The target is a DUF4783 domain-containing protein from Sphingobacterium.

Target sequence: MGKILYVLIFILSVFDPSNFREIDKMIGNALRNGDAKELSKFFTSSVKISIHRNVQIASKYQAELIVSEYLSENKLSEIKISRLNESQPNHLVVYNAKTHNKPIRILIKTVKLKESEFISEFRVE

Starting antibody Fv, numbered sequentially along each chain: VH: QVQLVQSGAEVKKPGASVKVSCKASGYTFTDSAINWMRQAPGQGLEWMGWIDPDDDQTTYADKFQGRVTFTLDTSISTAYMELSRLRSDDTAVYYCARTDLRGLSLALDYWGQGTLVTVSS VL: DVVMTQSPLSLPVTLGQPASISCRSSQSLLHYLKDNNLHWYLQKPGQSPQLLIYLASNRFSGVPDRFSGSGSGTDFTLKISRVEAEDVGVYYCMQSLQGPFTFGQGTKLEIK

This is the structural model for those sequences.
């Protein structure tokens, strides 16, 4: 009885929200590096892309090209992750950053497919 | 050669459901989304939504949300559209059409032949 | 939703003469990568629609070069340089920039 409970607790600790946080860190690192190809590994097959006033639905391929163009023209610095988990589902993460010495926010919505998280929306504000 | 072949015409009573099939051939099924449109008699075209065979992700136009369901059977390269709680104003020709997700456009490049659904008491 | 407005809604044309169809969107259809997400379809009598022009100006495979598309942003035009009998039908513009994808009302082209 104790061994079974102990193993379940350890399994839950290993597969716990830290995997969800892993994707948040990986996304953050890809943003820091301007690496849209790395980000695209996490895209769903169709992604809502909002860059300021330009709102569009995009295939995974189009989304990679759009984000690549944006990040090449708008290198990000000082990225800080914040979450709205306290008042909302933990599928929306905000990356506060700077580009051209001005503050900017990148909002990333994820959906869970089986045991993995994928980006369904990429928004720049 | 890309082909989309739809199931035959259907006659339904109000309150029933209808399921239309769309069998695709001539391309890699998971490389393209399947869109659904309808056209009431003598009217224009209306987009109902799409389903992506790669991950089964669906998008429904708000007007149909809650009444329409898109599904797939990838083993036979077939998409399905089911519309429930039918009304007489759902009488239309229903079309499937594909969008090549490997391209830069979301145009509807190949269309099925259409399926007439008649809803009458 | 993006509203697509076509004019004219009815277009009688003499064989061999040019035809022009206008499509206006309620907002710009420019993609972030600078493409216009505007497409043209022809629905011949008794048939399903077929793609003619994608991204405002690109002819789809097999479409005759008498068809051309132009415009940018909110204003788009489909031109037929010399109308043939097989061109009869209803022409639709469609935007695919945002969901829901939306069509114009259609322009019925017919021979005088």
């Amino acid at each position: 009885m104790g061994k079974i409970l102990y193993v379940l607790i350890f399994i839950l600790s290993v597969f716990d929200p830290s995997n969800f946080r892993e994707i948040d860190k990986m996304i953050g690192n890809a943003l820091r590096n301007g690496d849209a190809k790395e980000l695209s590994k996490f895209f769903t097959s169709s992604v809502k892309i909002s860059i300021h006033r330009n709102v569009q639905i995009a295939s995974k391929y189009q989304a990679e090209l759009i984000v690549s163009e944006y990040l090449s023209e708008n290198k990000l610095s000082e990225i800080k992750i914040s979450r709205l988990n306290e008042s909302q589902p933990n599928h929306l993460v905000v990356y506060n950053a700077k580009t051209h010495n001005k503050p900017i926010r990148i909002l990333i919505k994820t959906v869970k497919l089986k045991e993995s998280e994928f980006i369904s929306e990429f928004r720049v504000e | 050669q890309v082909q989309l072949v739809q199931s035959g015409a259907e006659v339904k009573k109000p309150g029933a459901s209808v399921k239309v099939s769309c069998k695709a051939s001539g391309y890699t099924f998971t490389d393209s989304a399947i869109n659904w449109m309808r056209q009431a008699p003598g009217q224009g075209l209306e987009w109902m939504g799409w389903i992506d065979p790669d991950d089964d992700q669906t998008t429904y136009a708000d007007k149909f949300q809650g009444r329409v369901t898109f599904t797939l059977d990838t083993s036979i390269s077939t998409a399905y559209m089911e519309l429930s709680r039918l009304r007489s104003d759902d009488t239309a020709v229903y079309y499937c059409a594909r969008t090549d997700l490997r391209g830069l456009s979301l145009a509807l490049d190949y269309w099925g032949q259409g399926t007439l659904v008649t809803v009458s008491s | 939703d993006v509203v697509m407005t076509q004019s004219p809604l009815s277009l009688p044309v003499t064989l061999g003469q040019p035809a022009s169809i206008s499509c206006r969107s309620s907002q710009s259809l420019l993609h972030y990568l600078k493409d216009n997400n505007l497409h043209w379809y022809l629905q011949k009598p008794g048939q399903s629609p077929q793609l003619l022009i994608y991204l405002a100006s690109n002819r789809f495979s097999g479409v005759p070069d008498r068809f051309s598309g132009s415009g940018s942003g909110t204003d788009f035009t489909l031109k037929i340089s010399r109308v043939e009998a097989e061109d009869v039908g209803v022409y639709y513009c469609m935007q695919s920039l945002q969901g829901p994808f939306t069509f114009g009302q259609g322009t019925k082209l017919e021979i005088k």

All structures and binding effects here are computed, not measured, and may be mistaken.

## Variant 1

The edits are heavy-chain L101H and R102Y and light-chain Y32L. The L101 backbone hydrogen-bonds to target S59, R102 grazes target Y61, and Y32 lies against target I51, I66, E69 and Y70.

The variant scores level with the starting design, which remains the baseline. Y102 packs against target Y61, but H101 has no stable contact and L32 loses target E69 and Y70. Gains and losses may cancel.

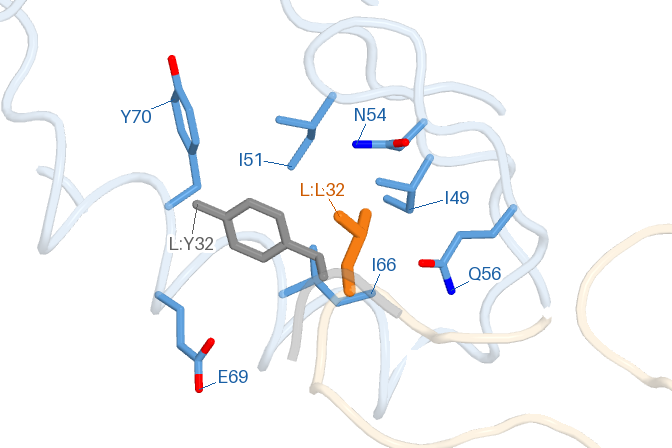
Light-chain Y32L near target I51, I66, E69 and Y70, with the old side chain gray, the new one orange and target residues blue. The close-ups each come from a single predicted structure, whose polar contacts are dashed; the text goes by what most predictions agree on, which may be fewer bonds.

## Variant 2

Heavy-chain D52N changes an aspartate that touches and hydrogen-bonds to target S45.

This edit is predicted to improve binding greatly and joins the baseline. N52 keeps the same contacts, and heavy-chain D55 now also packs against target S45. So small a shift hardly explains the gain; a neutral amide may cost less to bury than a carboxylate, especially beside other aspartates.

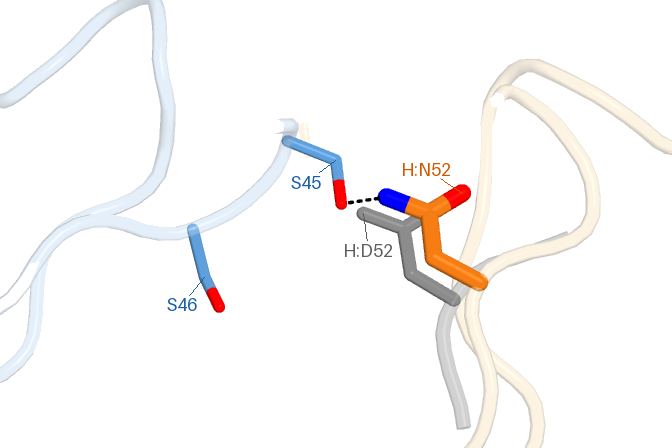
Heavy-chain D52N beside target S45 and S46.

## Variant 3

Light-chain L97M, Q98V and G99F face a target strand. L97 touches target Q56 and pairs backbones with I57, Q98 hydrogen-bonds to the target V55 backbone, and G99 grazes target I57.

The variant scores above the baseline and replaces it. M97 preserves the pairing, V98 loses its hydrogen bond, and F99 takes over from light-chain F101 against target I57. The light-chain L30 backbone gains a bond to target N54. The loops may fit better overall, but no edit is isolated.

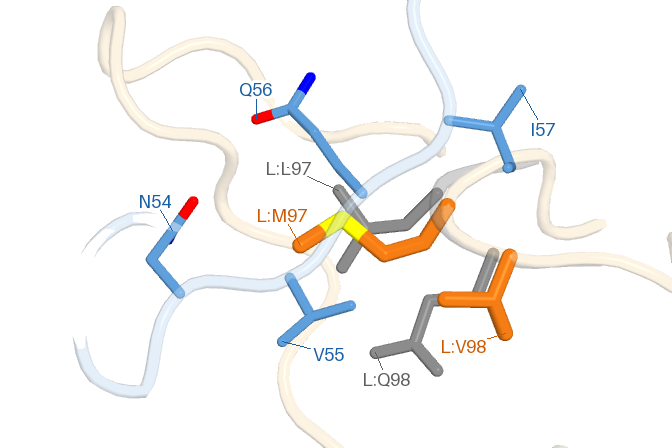
Light-chain L97M and Q98V along target N54, V55, Q56 and I57.

## Variant 4

The heavy chain receives D55E, S105Y and L106Y. D55 hydrogen-bonds to the side chain and backbone of target S45, S105 skims target Q62, and L106 rests on target I57.

Together they are predicted to impair binding severely. Y106 adds bonds to the target backbone, but E55 loses the target S45 side-chain bond and the L113 contact. Glutamate may be too long for this site.

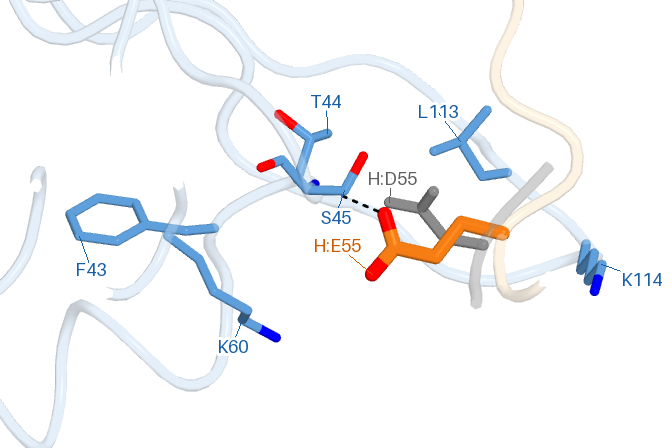
Heavy-chain D55E near target T44, S45 and L113.

## Variant 5

Heavy-chain W50F and L101P accompany light-chain H31Y. The original residues contact target S46, S59 and Q56, respectively.

The result scores far below the baseline. F50 and Y31 keep their partners, while P101 loses target S59. Proline may distort the loop, although either aromatic replacement could also be responsible.

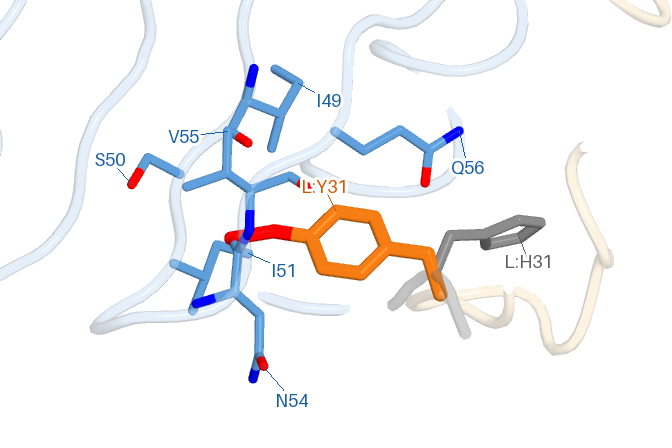
Light-chain H31Y near target I51, N54 and Q56.

## Variant 6

Heavy-chain N52G, D55E and L106F alter two hydrogen-bond partners of target S45 and a leucine on target I57.

This combination scores below the baseline. F106 spreads onto target A58 and S59, but neither G52 nor E55 bonds to target S45. The extra packing apparently cannot replace that polar network.

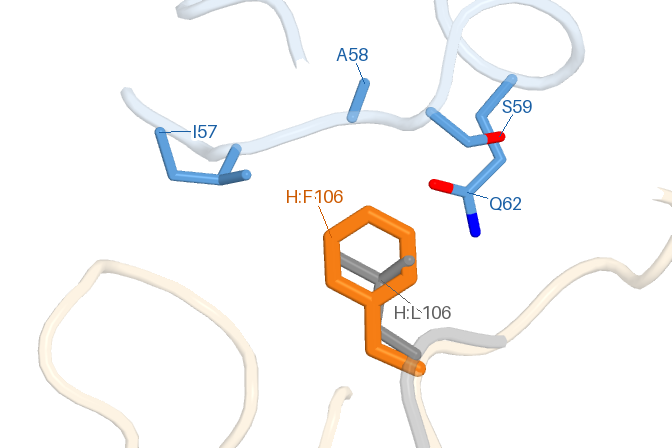
Heavy-chain L106F beside target I57, A58 and S59.

## Variant 7

Heavy-chain D55Q and Q57L come with light-chain N37H. D55 holds target S45, Q57 hydrogen-bonds to target T44, S45 and S46, and N37 brushes target Q56.

The edits are predicted to impair binding sharply. Q55 bonds to the target backbone but misses the S45 hydroxyl, L57 only packs against target T44, and H37 makes little contact. Losing polar contacts at both heavy-chain positions may be too costly.

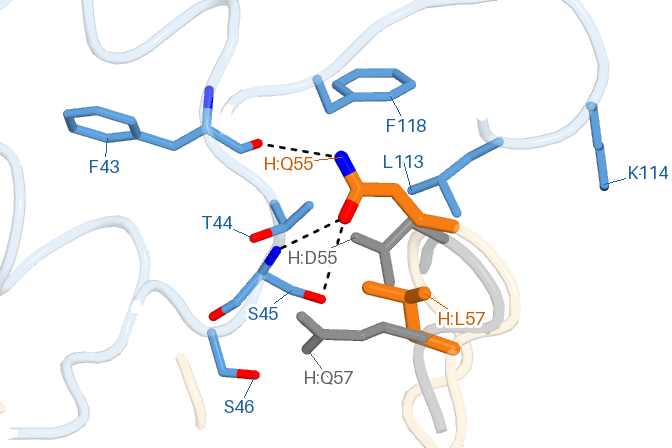
Heavy-chain D55Q and Q57L around target T44, S45, S46 and L113.

## Variant 8

The edits are heavy-chain R102Y and light-chain L33G and S96T. L33 sits on target helix residues L65, I66 and E69, whereas R102 and S96 only graze target Y61 and I57, respectively.

The variant scores far below the baseline. It cannot be placed reliably on the target, so its contacts are unknown. Removal of the leucine's hydrophobic packing is a plausible cause.

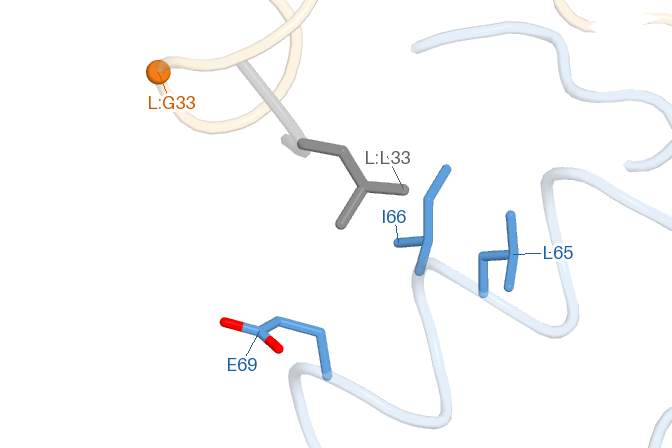
Light-chain L33G, laid onto the baseline's pose, beside target L65, I66 and E69.

## Variant 9

Heavy-chain Q57L and L104P are combined with light-chain H31T. Q57 hydrogen-bonds to target T44 through S46, L104 touches target Y61 and bonds through its backbone to Q62, and H31 meets target Q56.

The set is predicted to improve binding and becomes the baseline. L57 packs against target S46, T31 retains target Q56, and P104 scarcely reaches target Q62. Hydrogen bonds disappear, so the contacts do not explain the gain. Since Q57L is tolerated here, suspicion in variant 7 shifts toward the other edits or their combination.

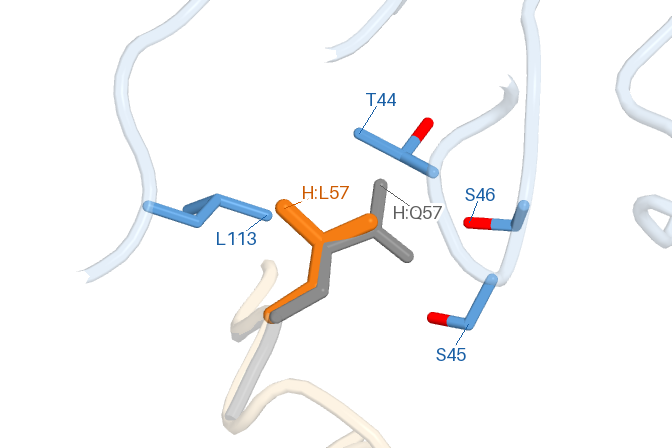
Heavy-chain Q57L beside target T44, S45, S46 and L113.

## Variant 10

Heavy-chain P104T joins light-chain T31L and Y32N. P104 skims target Q62 and T31 touches target Q56. Y32 covers target I51, I66, E69 and Y70 and, in this baseline, hydrogen-bonds to E73.

This variant scores far below the baseline. T104 restores a backbone bond to target Q62 and L31 keeps target Q56. N32 bonds to target N54 but packs only against I66, suggesting that a small polar residue leaves too much of this surface uncovered.

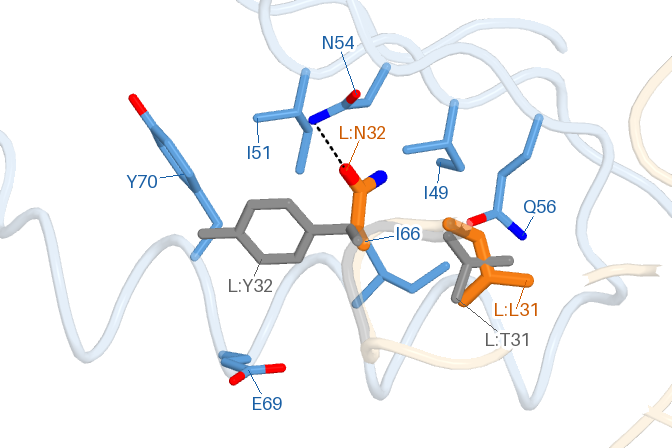
Light-chain Y32N and T31L near target I51, N54, Q56 and I66.

## Variant 11

Light-chain F99G removes the ring resting on target I57.

Predicted binding is essentially unchanged, and the baseline keeps F99. G99 makes no lasting contact, so the ring appears dispensable in this design.

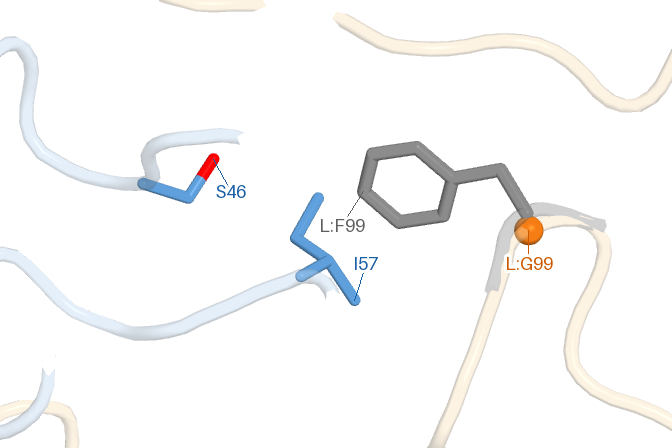
Light-chain F99G near target S46 and I57.

## Variant 12

Heavy-chain D56L replaces an aspartate that forms a salt bridge with target K114.

The variant scores about level with the baseline, which retains D56. L56 packs against the same lysine, and this nonpolar contact may be worth about as much as the charge pair.

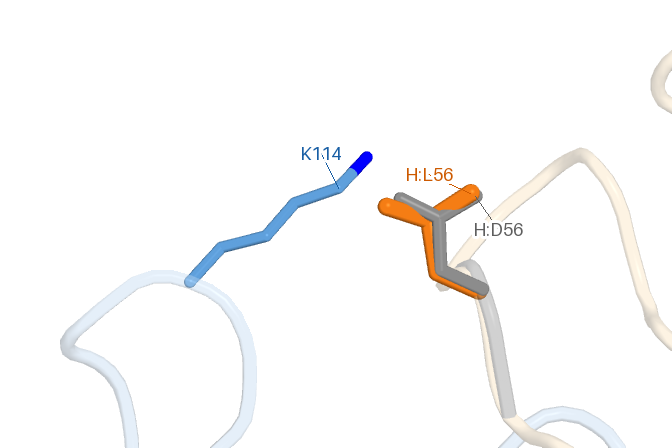
Heavy-chain D56L beside target K114.

## Variant 13

Heavy-chain L57V and light-chain T31V and Y32K change residues lying on target S46, Q56 and the patch around I66, respectively.

They are predicted to impair binding greatly. V57 shifts to target L113 and V31 keeps target Q56, but K32 only brushes target Q56 and E69. A flexible, charged side chain probably suits the isoleucine patch poorly.

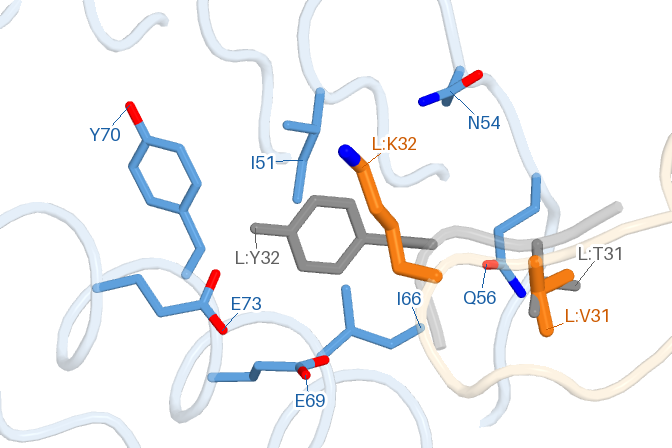
Light-chain Y32K and T31V near target I51, Q56, I66 and E69.

## Variant 14

The edits are heavy-chain G103E and light-chain T31N and Y32F. G103 grazes target Y61 and Q62, T31 touches target Q56, and Y32 both packs against the target helix and bonds to its E73.

The combination scores below the baseline. N31 gains a bond to target Q56, while F32 keeps the ring packing but loses bonds to target Q56 and E73. Heavy-chain L101 also loses its bond to target S59. The missing hydroxyl or a disturbed heavy-chain loop could account for the decline.

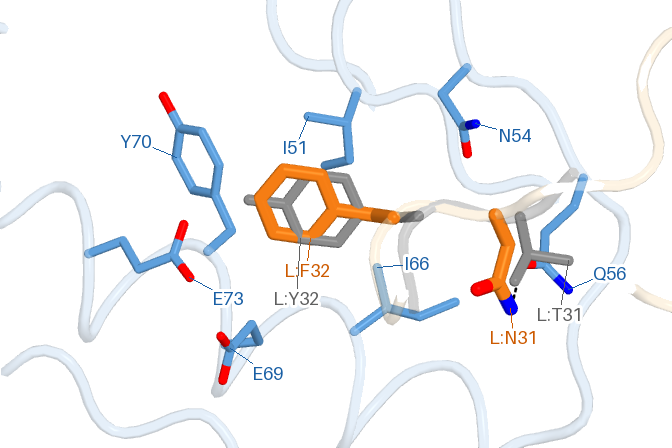
Light-chain Y32F and T31N near target Q56, I66, Y70 and E73.

## Variant 15

Light-chain Y32G removes the side chain that spans target I51, I66, E69, Y70 and E73.

This single edit is predicted to impair binding. G32 keeps only a backbone bond to target Q56, and light-chain L33 loses target E69. The tyrosine probably both supplies contacts and positions its neighbor.

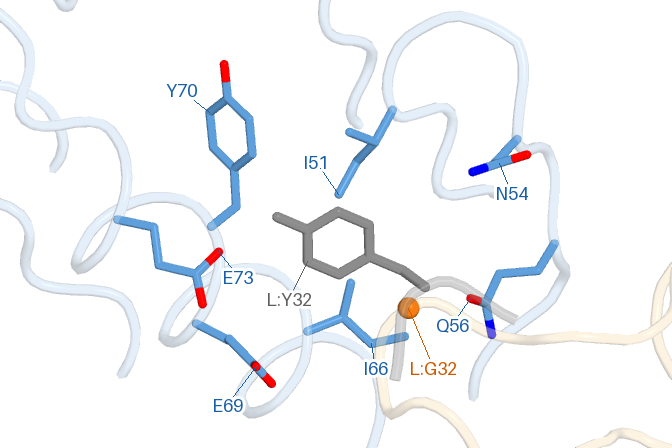
Light-chain Y32G near target I51, I66, E69, Y70 and E73.

## The resulting design

The best design is variant 9, which scores far above the start and has a confidently predicted interface. It carries heavy-chain D52N, Q57L and L104P and light-chain H31T, L97M, Q98V and G99F.

Final sequence: VH: QVQLVQSGAEVKKPGASVKVSCKASGYTFTDSAINWMRQAPGQGLEWMGWINPDDDLTTYADKFQGRVTFTLDTSISTAYMELSRLRSDDTAVYYCARTDLRGPSLALDYWGQGTLVTVSS VL: DVVMTQSPLSLPVTLGQPASISCRSSQSLLTYLKDNNLHWYLQKPGQSPQLLIYLASNRFSGVPDRFSGSGSGTDFTLKISRVEAEDVGVYYCMQSMVFPFTFGQGTKLEIK

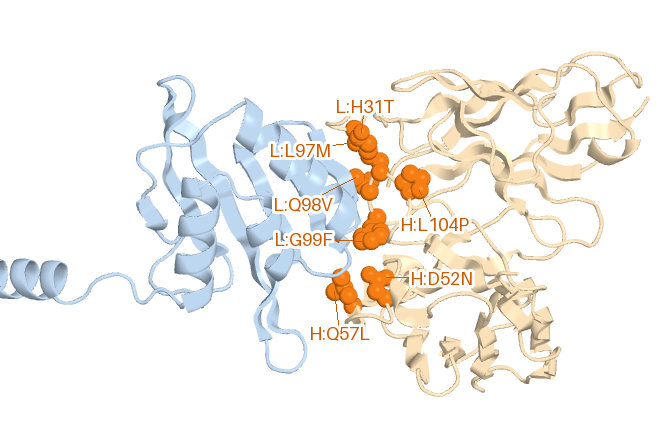
The final complex, with the target pale blue, the binder pale orange and side chains that differ from the start as orange spheres.

At target S45, the predictions favor short hydrogen-bonding side chains: neutral asparagine at heavy-chain 52, the clearest single gain, and aspartate at heavy-chain 55. Every variant with a longer residue at 55 scores below its baseline, though always alongside other edits.

Against the target helix, they favor tyrosine at light-chain 32 and, less certainly, leucine at 33. Leucine at 32 is tolerated in one combination, whereas glycine alone is disfavored, as are combinations containing asparagine, lysine or phenylalanine there.

Along target Q56 and I57, the favored design keeps backbone pairing through light-chain M97 and packing from light-chain T31 and heavy-chain L106. The light-chain F99 ring and the heavy-chain D56 salt bridge appear optional. The predictions argue against sacrificing helix coverage or the bonds from heavy-chain 52 and 55 for extra contacts elsewhere.